The target was an ArsR family transcriptional regulator from Tissierellia, possibly a single domain of it: MIDIFKALGDENRMRLVNLLIHAELCVCEIEVMLDLNQSNISRHLKKLKDAGIISSSKDAQWIHYKISDKFINENGLLYNYLELEMQKDKILQGDLNRYMKYKNSNLNCQYIREDKDMVLEMIR

The starting design was a 66-residue minibinder: MEAFNKLTPMQQFRVLMIYAAYAEAKEEGASEEAINSIKQDFDELRKDMGLSEEEMKKVLEELENQ

Computed backbone of the complex, before any changes:
Amino acid sequence: MIDIFKALGDENRMRLVNLLIHAELCVCEIEVMLDLNQSNISRHLKKLKDAGIISSSKDAQWIHYKISDKFINENGLLYNYLELEMQKDKILQGDLNRYMKYKNSNLNCQYIREDKDMVLEMIR
Amino acid sequence: MEAFNKLTPMQQFRVLMIYAAYAEAKEEGASEEAINSIKQDFDELRKDMGLSEEEMKKVLEELENQ
Repeated sequence: MIDIFKALGDENRMRLVNLLIHAELCVCEIEVMLDLNQSNISRHLKKLKDAGIISSSKDAQWIHYKISDKFINENGLLYNYLELEMQKDKILQGDLNRYMKYKNSNLNCQYIREDKDMVLEMIR
Repeated sequence: MEAFNKLTPMQQFRVLMIYAAYAEAKEEGASEEAINSIKQDFDELRKDMGLSEEEMKKVLEELENQ
């Protein structure tokens, strides 16, 4: 539990967890939604994965991240608290609004690789 | 709980998480290195929140007195 508690004590890791509660995402998608650089995001994803909060899988050419089923099953009360309380935070609401714009625009990692600035403008 | 209640919900949650890590580490007899890592997390959190050392001490004292 110590590693789970430490991992959840960071604002950017909470932003990652909030997105991943709602969607399975690649690093490039997380990068545009949070407007953080890839090395920063990769460091945080490693901490969350090492704590058992998230898992990854490879889909042809992309690595996707999601909340771990094991985490949900073993930490159900904490997971439910995160889901409910995170809806109240304005920073986290902003991140989800960008995710919804992204989803509704039929964008993907290929578009981000071709023109990241266009994607950022579209989901602002 | 006056000082604690002035924090935003996100700040309150982060304080509670790092406090829970500290409490569990003390209960388990974690190494001095592990305890110091958690203390560093408190200091980083304090700086991110824009709190002085005295203000953070007050927040933590309020939590301890629960």

The site took in the target's N-terminal stretch, from Met1 to Met14, and a second stretch around Tyr81 and Asp89. The binder laid its second helix across both, while its third helix met target Lys6. All mutations were made in the binder. Every structure and binding effect described here was predicted by computation, and none was measured.

We begin with p.Ala34Leu, in the third helix, where alanine had no stable contact with the target. Predicted affinity was much higher, and this became the current lead. Leucine rested against target Ile2 and Lys6, probably covering nonpolar surface that alanine could not reach. Farther away, binder Phe13 picked up target Met86, and binder Met10 gained contact with target Glu11 and a backbone hydrogen bond to Asp89.

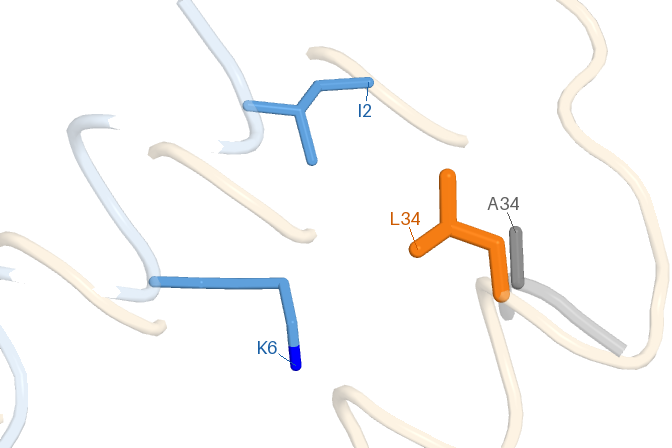
Here is p.Ala34Leu beside target Ile2 and Lys6, with the old side chain gray, the new one orange and target residues blue. Each close-up shows one of several predicted models, with close polar atoms joined by dashes; only those that persist from model to model count as bonds in the text.

Round two combined p.Met10Ala, p.Arg14Gln and p.Ser37Gly. In the second helix, the methionine had touched target Glu11, Met14, Asp89 and Leu92, and the arginine had lain along target Gly9 to Glu11, hydrogen bonding to the Gly9 backbone. The serine, in the third helix, had hydrogen bonded to target Lys6. Predicted affinity fell sharply. No reliable binding arrangement emerged, perhaps because so much contact was trimmed at once, though no single mutation could be blamed.

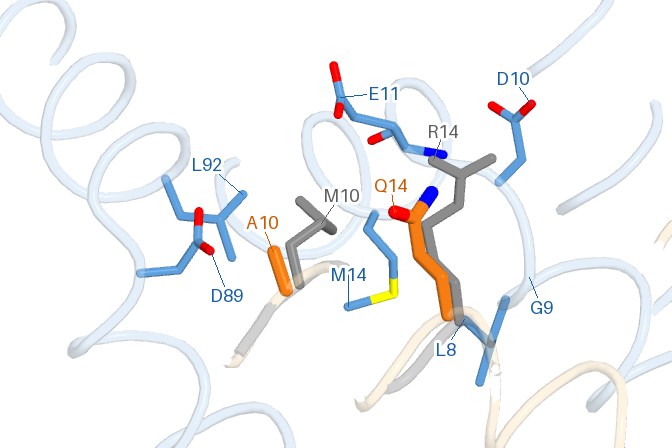
The mutations p.Met10Ala and p.Arg14Gln are overlaid on the earlier pose, near target Gly9, Glu11 and Met14.

Next, p.Met10His alone replaced that methionine beside target Met14 and Leu92. Predicted affinity was far lower, and the binder could not be placed with confidence. A rigid, polar ring was probably a poor match for those greasy neighbors.

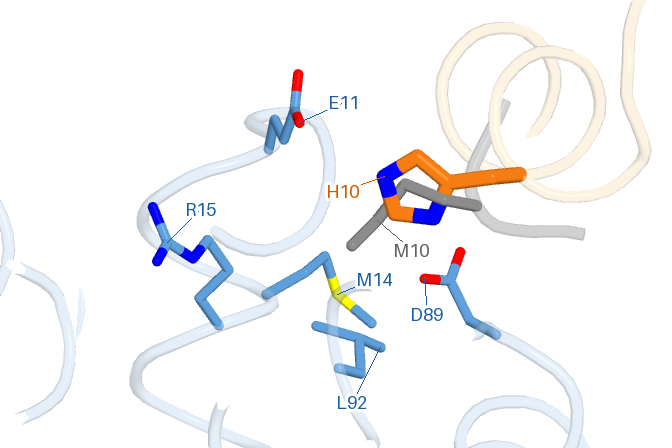
This view shows p.Met10His among target Glu11, Met14, Asp89 and Leu92.

In round four, p.Glu28Arg reversed the charge of a second-helix residue that grazed target Ile2. The variant had lower predicted affinity. Arginine found no lasting partner, binder Met10 lost its hydrogen bond to target Asp89, and binder Phe13 lost target Leu78 and Met86. The local contacts did not explain these distant losses.

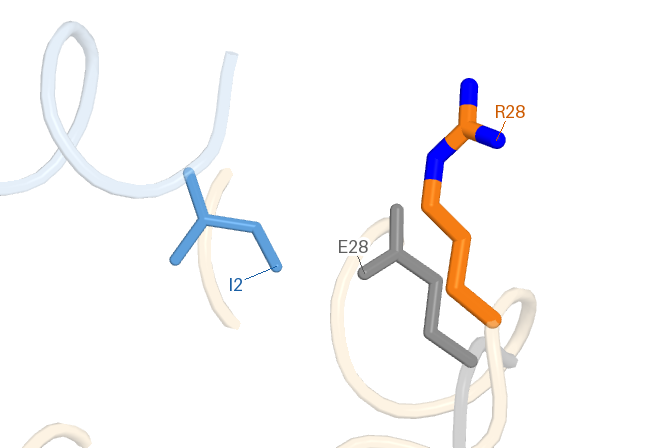
Target Ile2 is drawn beside p.Glu28Arg.

Round five brought p.Met10Phe, p.Glu24Asn and p.Asp41Ile. The methionine had lain against target Met14 and Leu92, the glutamate had touched target Met1 and Ile2, and the aspartate had formed a salt bridge with target Lys6. Predicted affinity came out much lower, with no dependable model of the complex. A bulky ring or the removed charge pair could have contributed, but the effects were not separated.

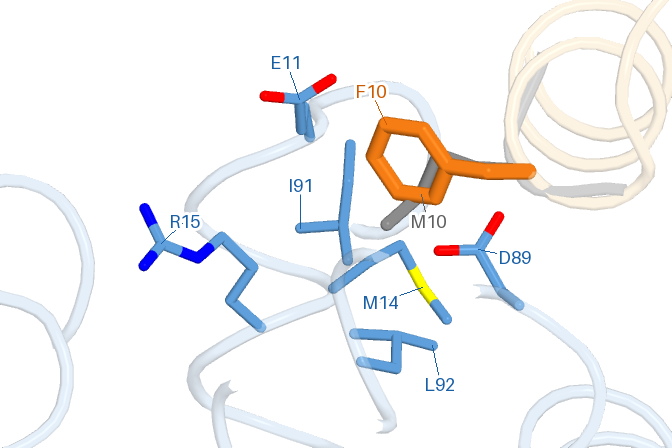
Superimposed on the earlier pose, p.Met10Phe appears with target Met14, Asp89, Ile91 and Leu92.

Then came p.Met10Glu, p.Phe13Met and p.Arg14Met. The methionine and arginine had both touched target Glu11, while the phenylalanine had nestled among target Leu8, Met14, Leu78, Tyr81, Leu82 and Met86. Predicted affinity dropped steeply, and the binder's position was uncertain. Possible causes included placing an acid near target Glu11 and Asp89, and removing arginine's hydrogen bond.

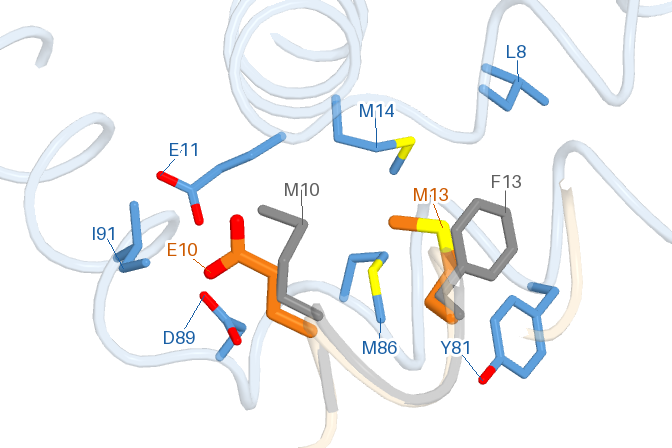
The earlier pose frames p.Phe13Met and p.Met10Glu, with target Glu11, Met14, Tyr81 and Asp89.

Round seven, p.Ala25His, changed a second-helix alanine that just brushed target Ile2. The result was far lower predicted affinity. No trustworthy pose remained, so crowding by the larger ring was only a guess.

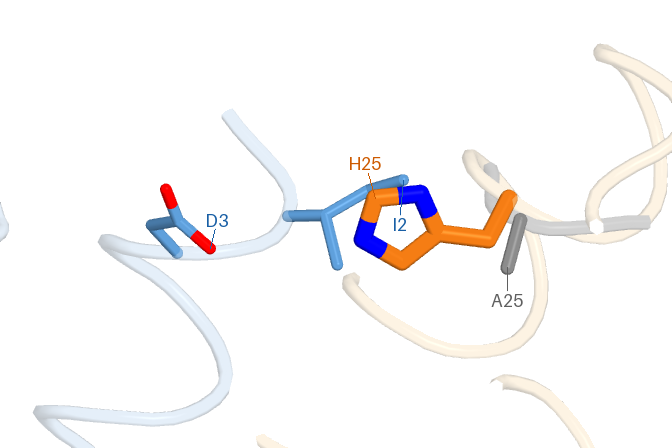
Here p.Ala25His is laid onto the earlier pose beside target Ile2 and Asp3.

With p.Pro9Tyr, the change fell early in the second helix, where proline lightly touched target Met86 and Asp89. Predicted affinity was lower than the current lead's. Tyrosine reached target Lys88, but binder Phe13 lost target Leu8, Leu78 and Met86, suggesting that the large ring disturbed the neighboring packing.

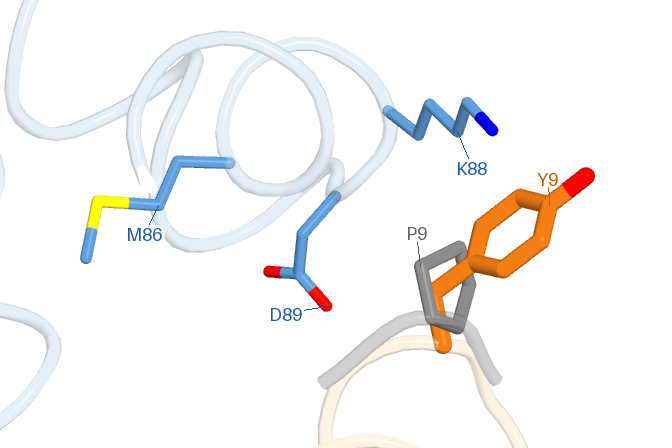
Target Met86, Lys88 and Asp89 accompany p.Pro9Tyr.

In round nine, p.Leu34Glu replaced the leucine resting on target Ile2 and Lys6. Predicted affinity was much lower, and no convincing complex formed in the model. Although glutamate might have paired with the lysine, the comparison of alanine, leucine and glutamate suggested that this position favored nonpolar bulk.

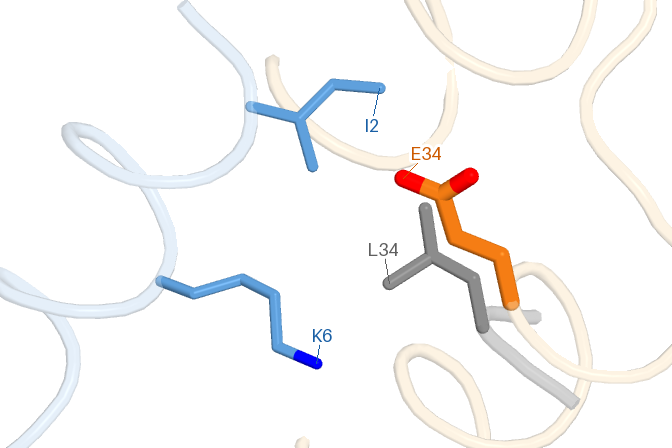
This close-up shows p.Leu34Glu with target Ile2 and Lys6.

The mutation p.Ile18Tyr changed a second-helix residue lying over target Gly9. It left predicted affinity far lower. Tyrosine still touched that glycine, and binder Ala21 gained target Phe5, so the contacts offered no clear explanation. The ring may have been too large so near the target's backbone.

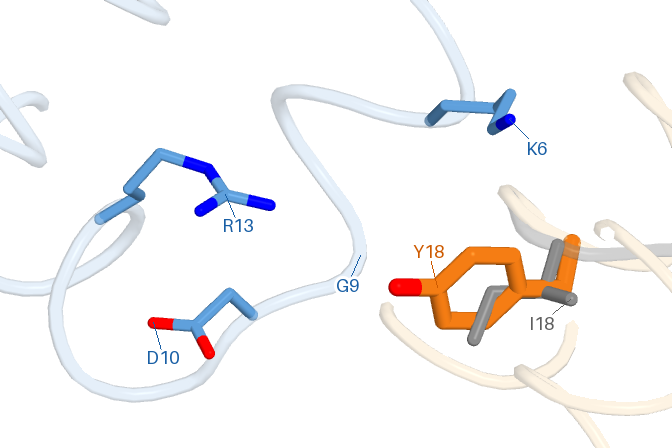
Around p.Ile18Tyr are target Lys6, Gly9, Asp10 and Arg13.

Round eleven tested p.Met10Leu, at the methionine touching target Glu11, Met14 and Leu92. Predicted affinity was higher, and the mutation joined Leu34 in the current lead. Leucine kept those neighbors and the backbone hydrogen bond to target Asp89, and now also packed against that aspartate. Binder Arg14 gained a salt bridge with target Glu11. Leucine plausibly preserved methionine's greasy character while fitting this version of the interface better.

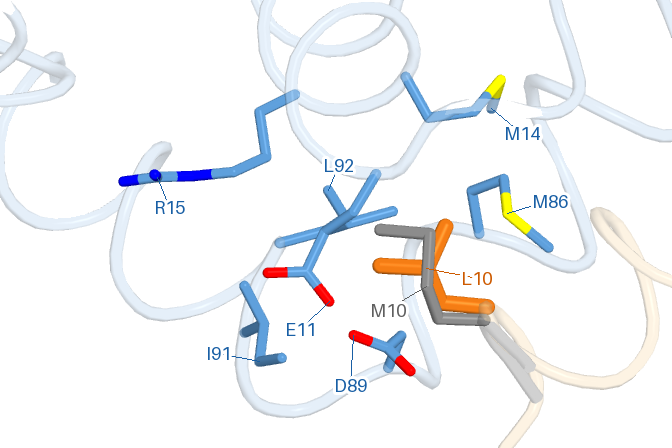
Here p.Met10Leu sits among target Glu11, Met14, Asp89 and Leu92.

Round twelve combined p.Phe13Leu, p.Glu24Leu and p.Ser37Asp. The phenylalanine had occupied the hydrophobic patch around target Met14 and Tyr81, the glutamate had touched target Met1 and Ile2, and the serine had hydrogen bonded to target Lys6. Predicted affinity rose, and all three entered the current lead.

Binder Leu13 touched target Met14, Tyr81, Glu85 and Met86, and binder Leu24 stayed on target Met1 and Ile2. Binder Asp37 formed a salt bridge with target Lys6, while binder Leu10 gained target Ile91. Better matching of nonpolar surfaces and of charges may have helped, but no mutation could be credited alone.

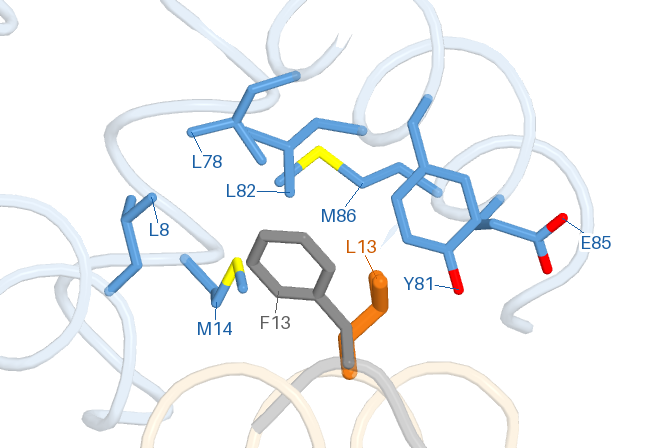
The mutation p.Phe13Leu is shown with target Met14, Tyr81, Glu85 and Met86.

Next, p.Asp48Glu lengthened a third-helix acid that had no regular target partner. Predicted affinity was about the same, and the current lead stood. Glutamate approached the similarly charged target Glu11, apparently at little cost.

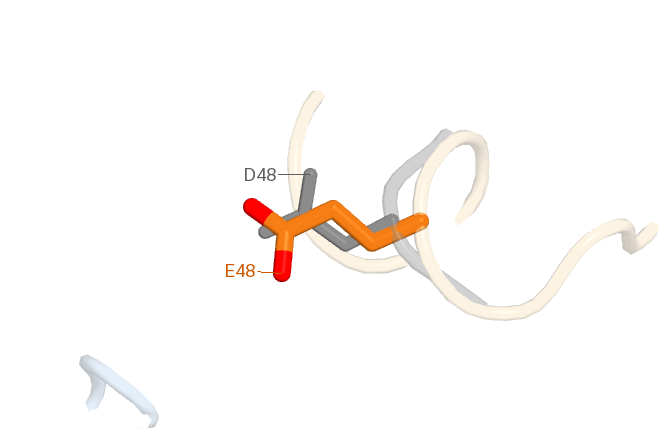
Here p.Asp48Glu appears with no target residue close enough to draw.

In round fourteen, p.Pro9Ile replaced the proline, which by then rested on target Lys88 and Asp89. Predicted affinity hardly moved, so proline stayed. Isoleucine added target Glu85 while binder Leu13 lost target Met86, possibly an even trade.

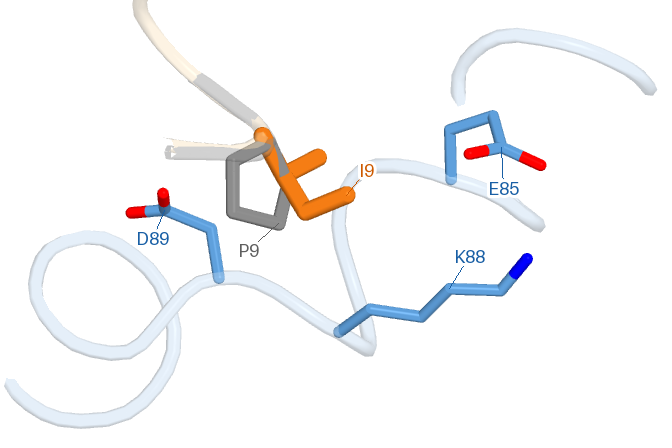
Target Glu85, Lys88 and Asp89 are drawn around p.Pro9Ile.

The mutation p.Glu27Ala removed a second-helix charge with no persistent target contact. It left predicted affinity essentially unchanged and was not kept. Alanine found no steady partner either, consistent with a position outside the interface.

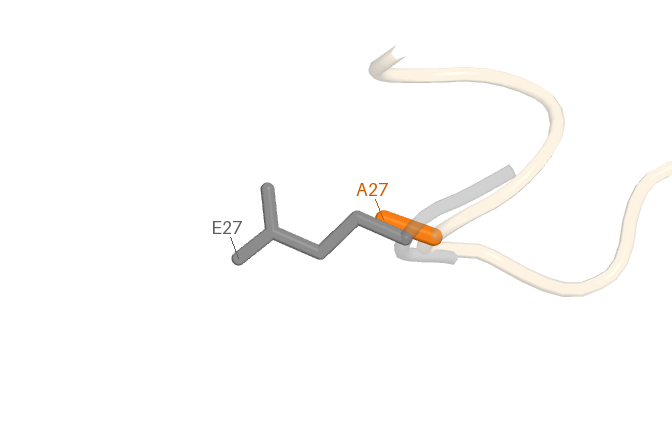
This view shows p.Glu27Ala, with no target residue within drawing range.

Round sixteen joined p.Pro9Ile, p.Met17Ala and p.Asp48Glu. The proline had touched target Lys88 and Asp89, the second-helix methionine had covered target Phe5, Leu8 and Leu78, and the aspartate had lacked a stable partner. Predicted affinity stayed roughly level, and the current lead remained.

Isoleucine again added target Glu85, alanine retained only target Leu8, and glutamate made no lasting contact. Binder Leu24 gained target Phe5, while binder Leu10 and Leu13 lost packing against target Asp89 and Met86, respectively. The methionine seemed dispensable here, though its loss may have been offset.

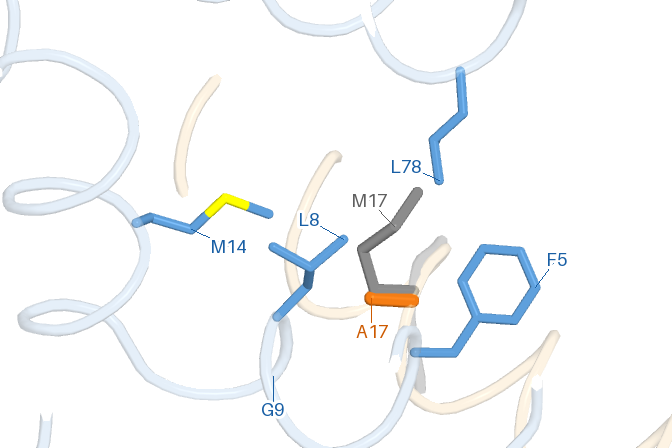
Here p.Met17Ala faces target Phe5, Leu8 and Leu78.

In round seventeen, p.Leu10Met restored the original residue where leucine touched target Glu11, Met14, Asp89, Ile91 and Leu92. Predicted affinity was much the same, and leucine stayed. Methionine kept all those contacts, although binder Leu13 lost target Met86. Leucine's earlier advantage therefore seemed to depend on the surrounding sequence.

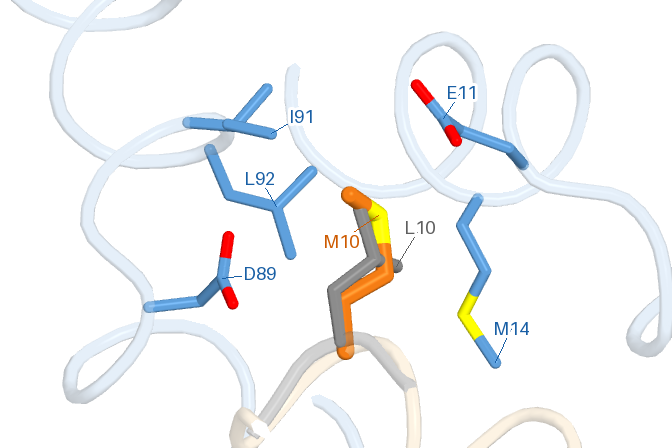
Target Glu11, Met14, Asp89, Ile91 and Leu92 surround p.Leu10Met.

The best design overall came from round twelve. It carried p.Met10Leu, p.Phe13Leu, p.Glu24Leu, p.Ala34Leu and p.Ser37Asp, with a confidently modelled interface and much higher predicted affinity than the start.

Its sequence was: MEAFNKLTPLQQLRVLMIYAAYALAKEEGASEELINDIKQDFDELRKDMGLSEEEMKKVLEELENQ

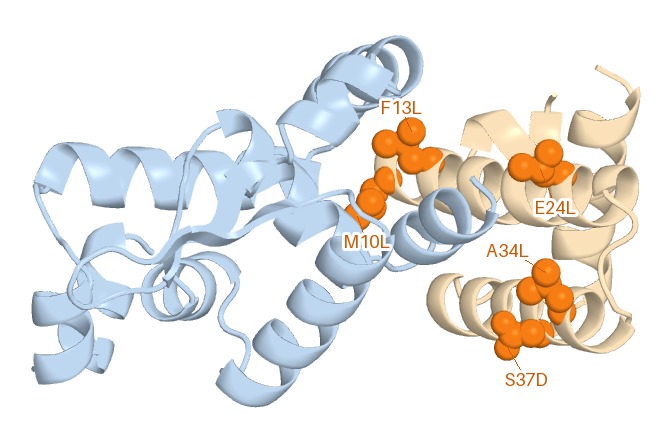
The whole final complex has the target in pale blue and the binder in pale orange, with side chains that differ from the start as orange spheres.

So what did this target want? The predictions favored leucine at binder position 34, against target Ile2 and Lys6, which gave the clearest single gain. They favored leucine or methionine at binder position 10, beside target Met14 and Leu92, and isoleucine over tyrosine at binder position 18. Binder Leu13, Leu24 and Asp37 were favored as a set, with the leucines on hydrophobic patches and the acid joining binder Asp41 at target Lys6. Binder Arg14 engaged target Gly9 and Glu11, although neither it nor Asp41 was tested alone.

On the binder, the predictions argued against histidine at position 10 or 25, tyrosine at 9 or 18, arginine at 28 and glutamate at 34. Overall, they favored medium-sized aliphatic side chains on the target's greasy surfaces, flanked by complementary charges.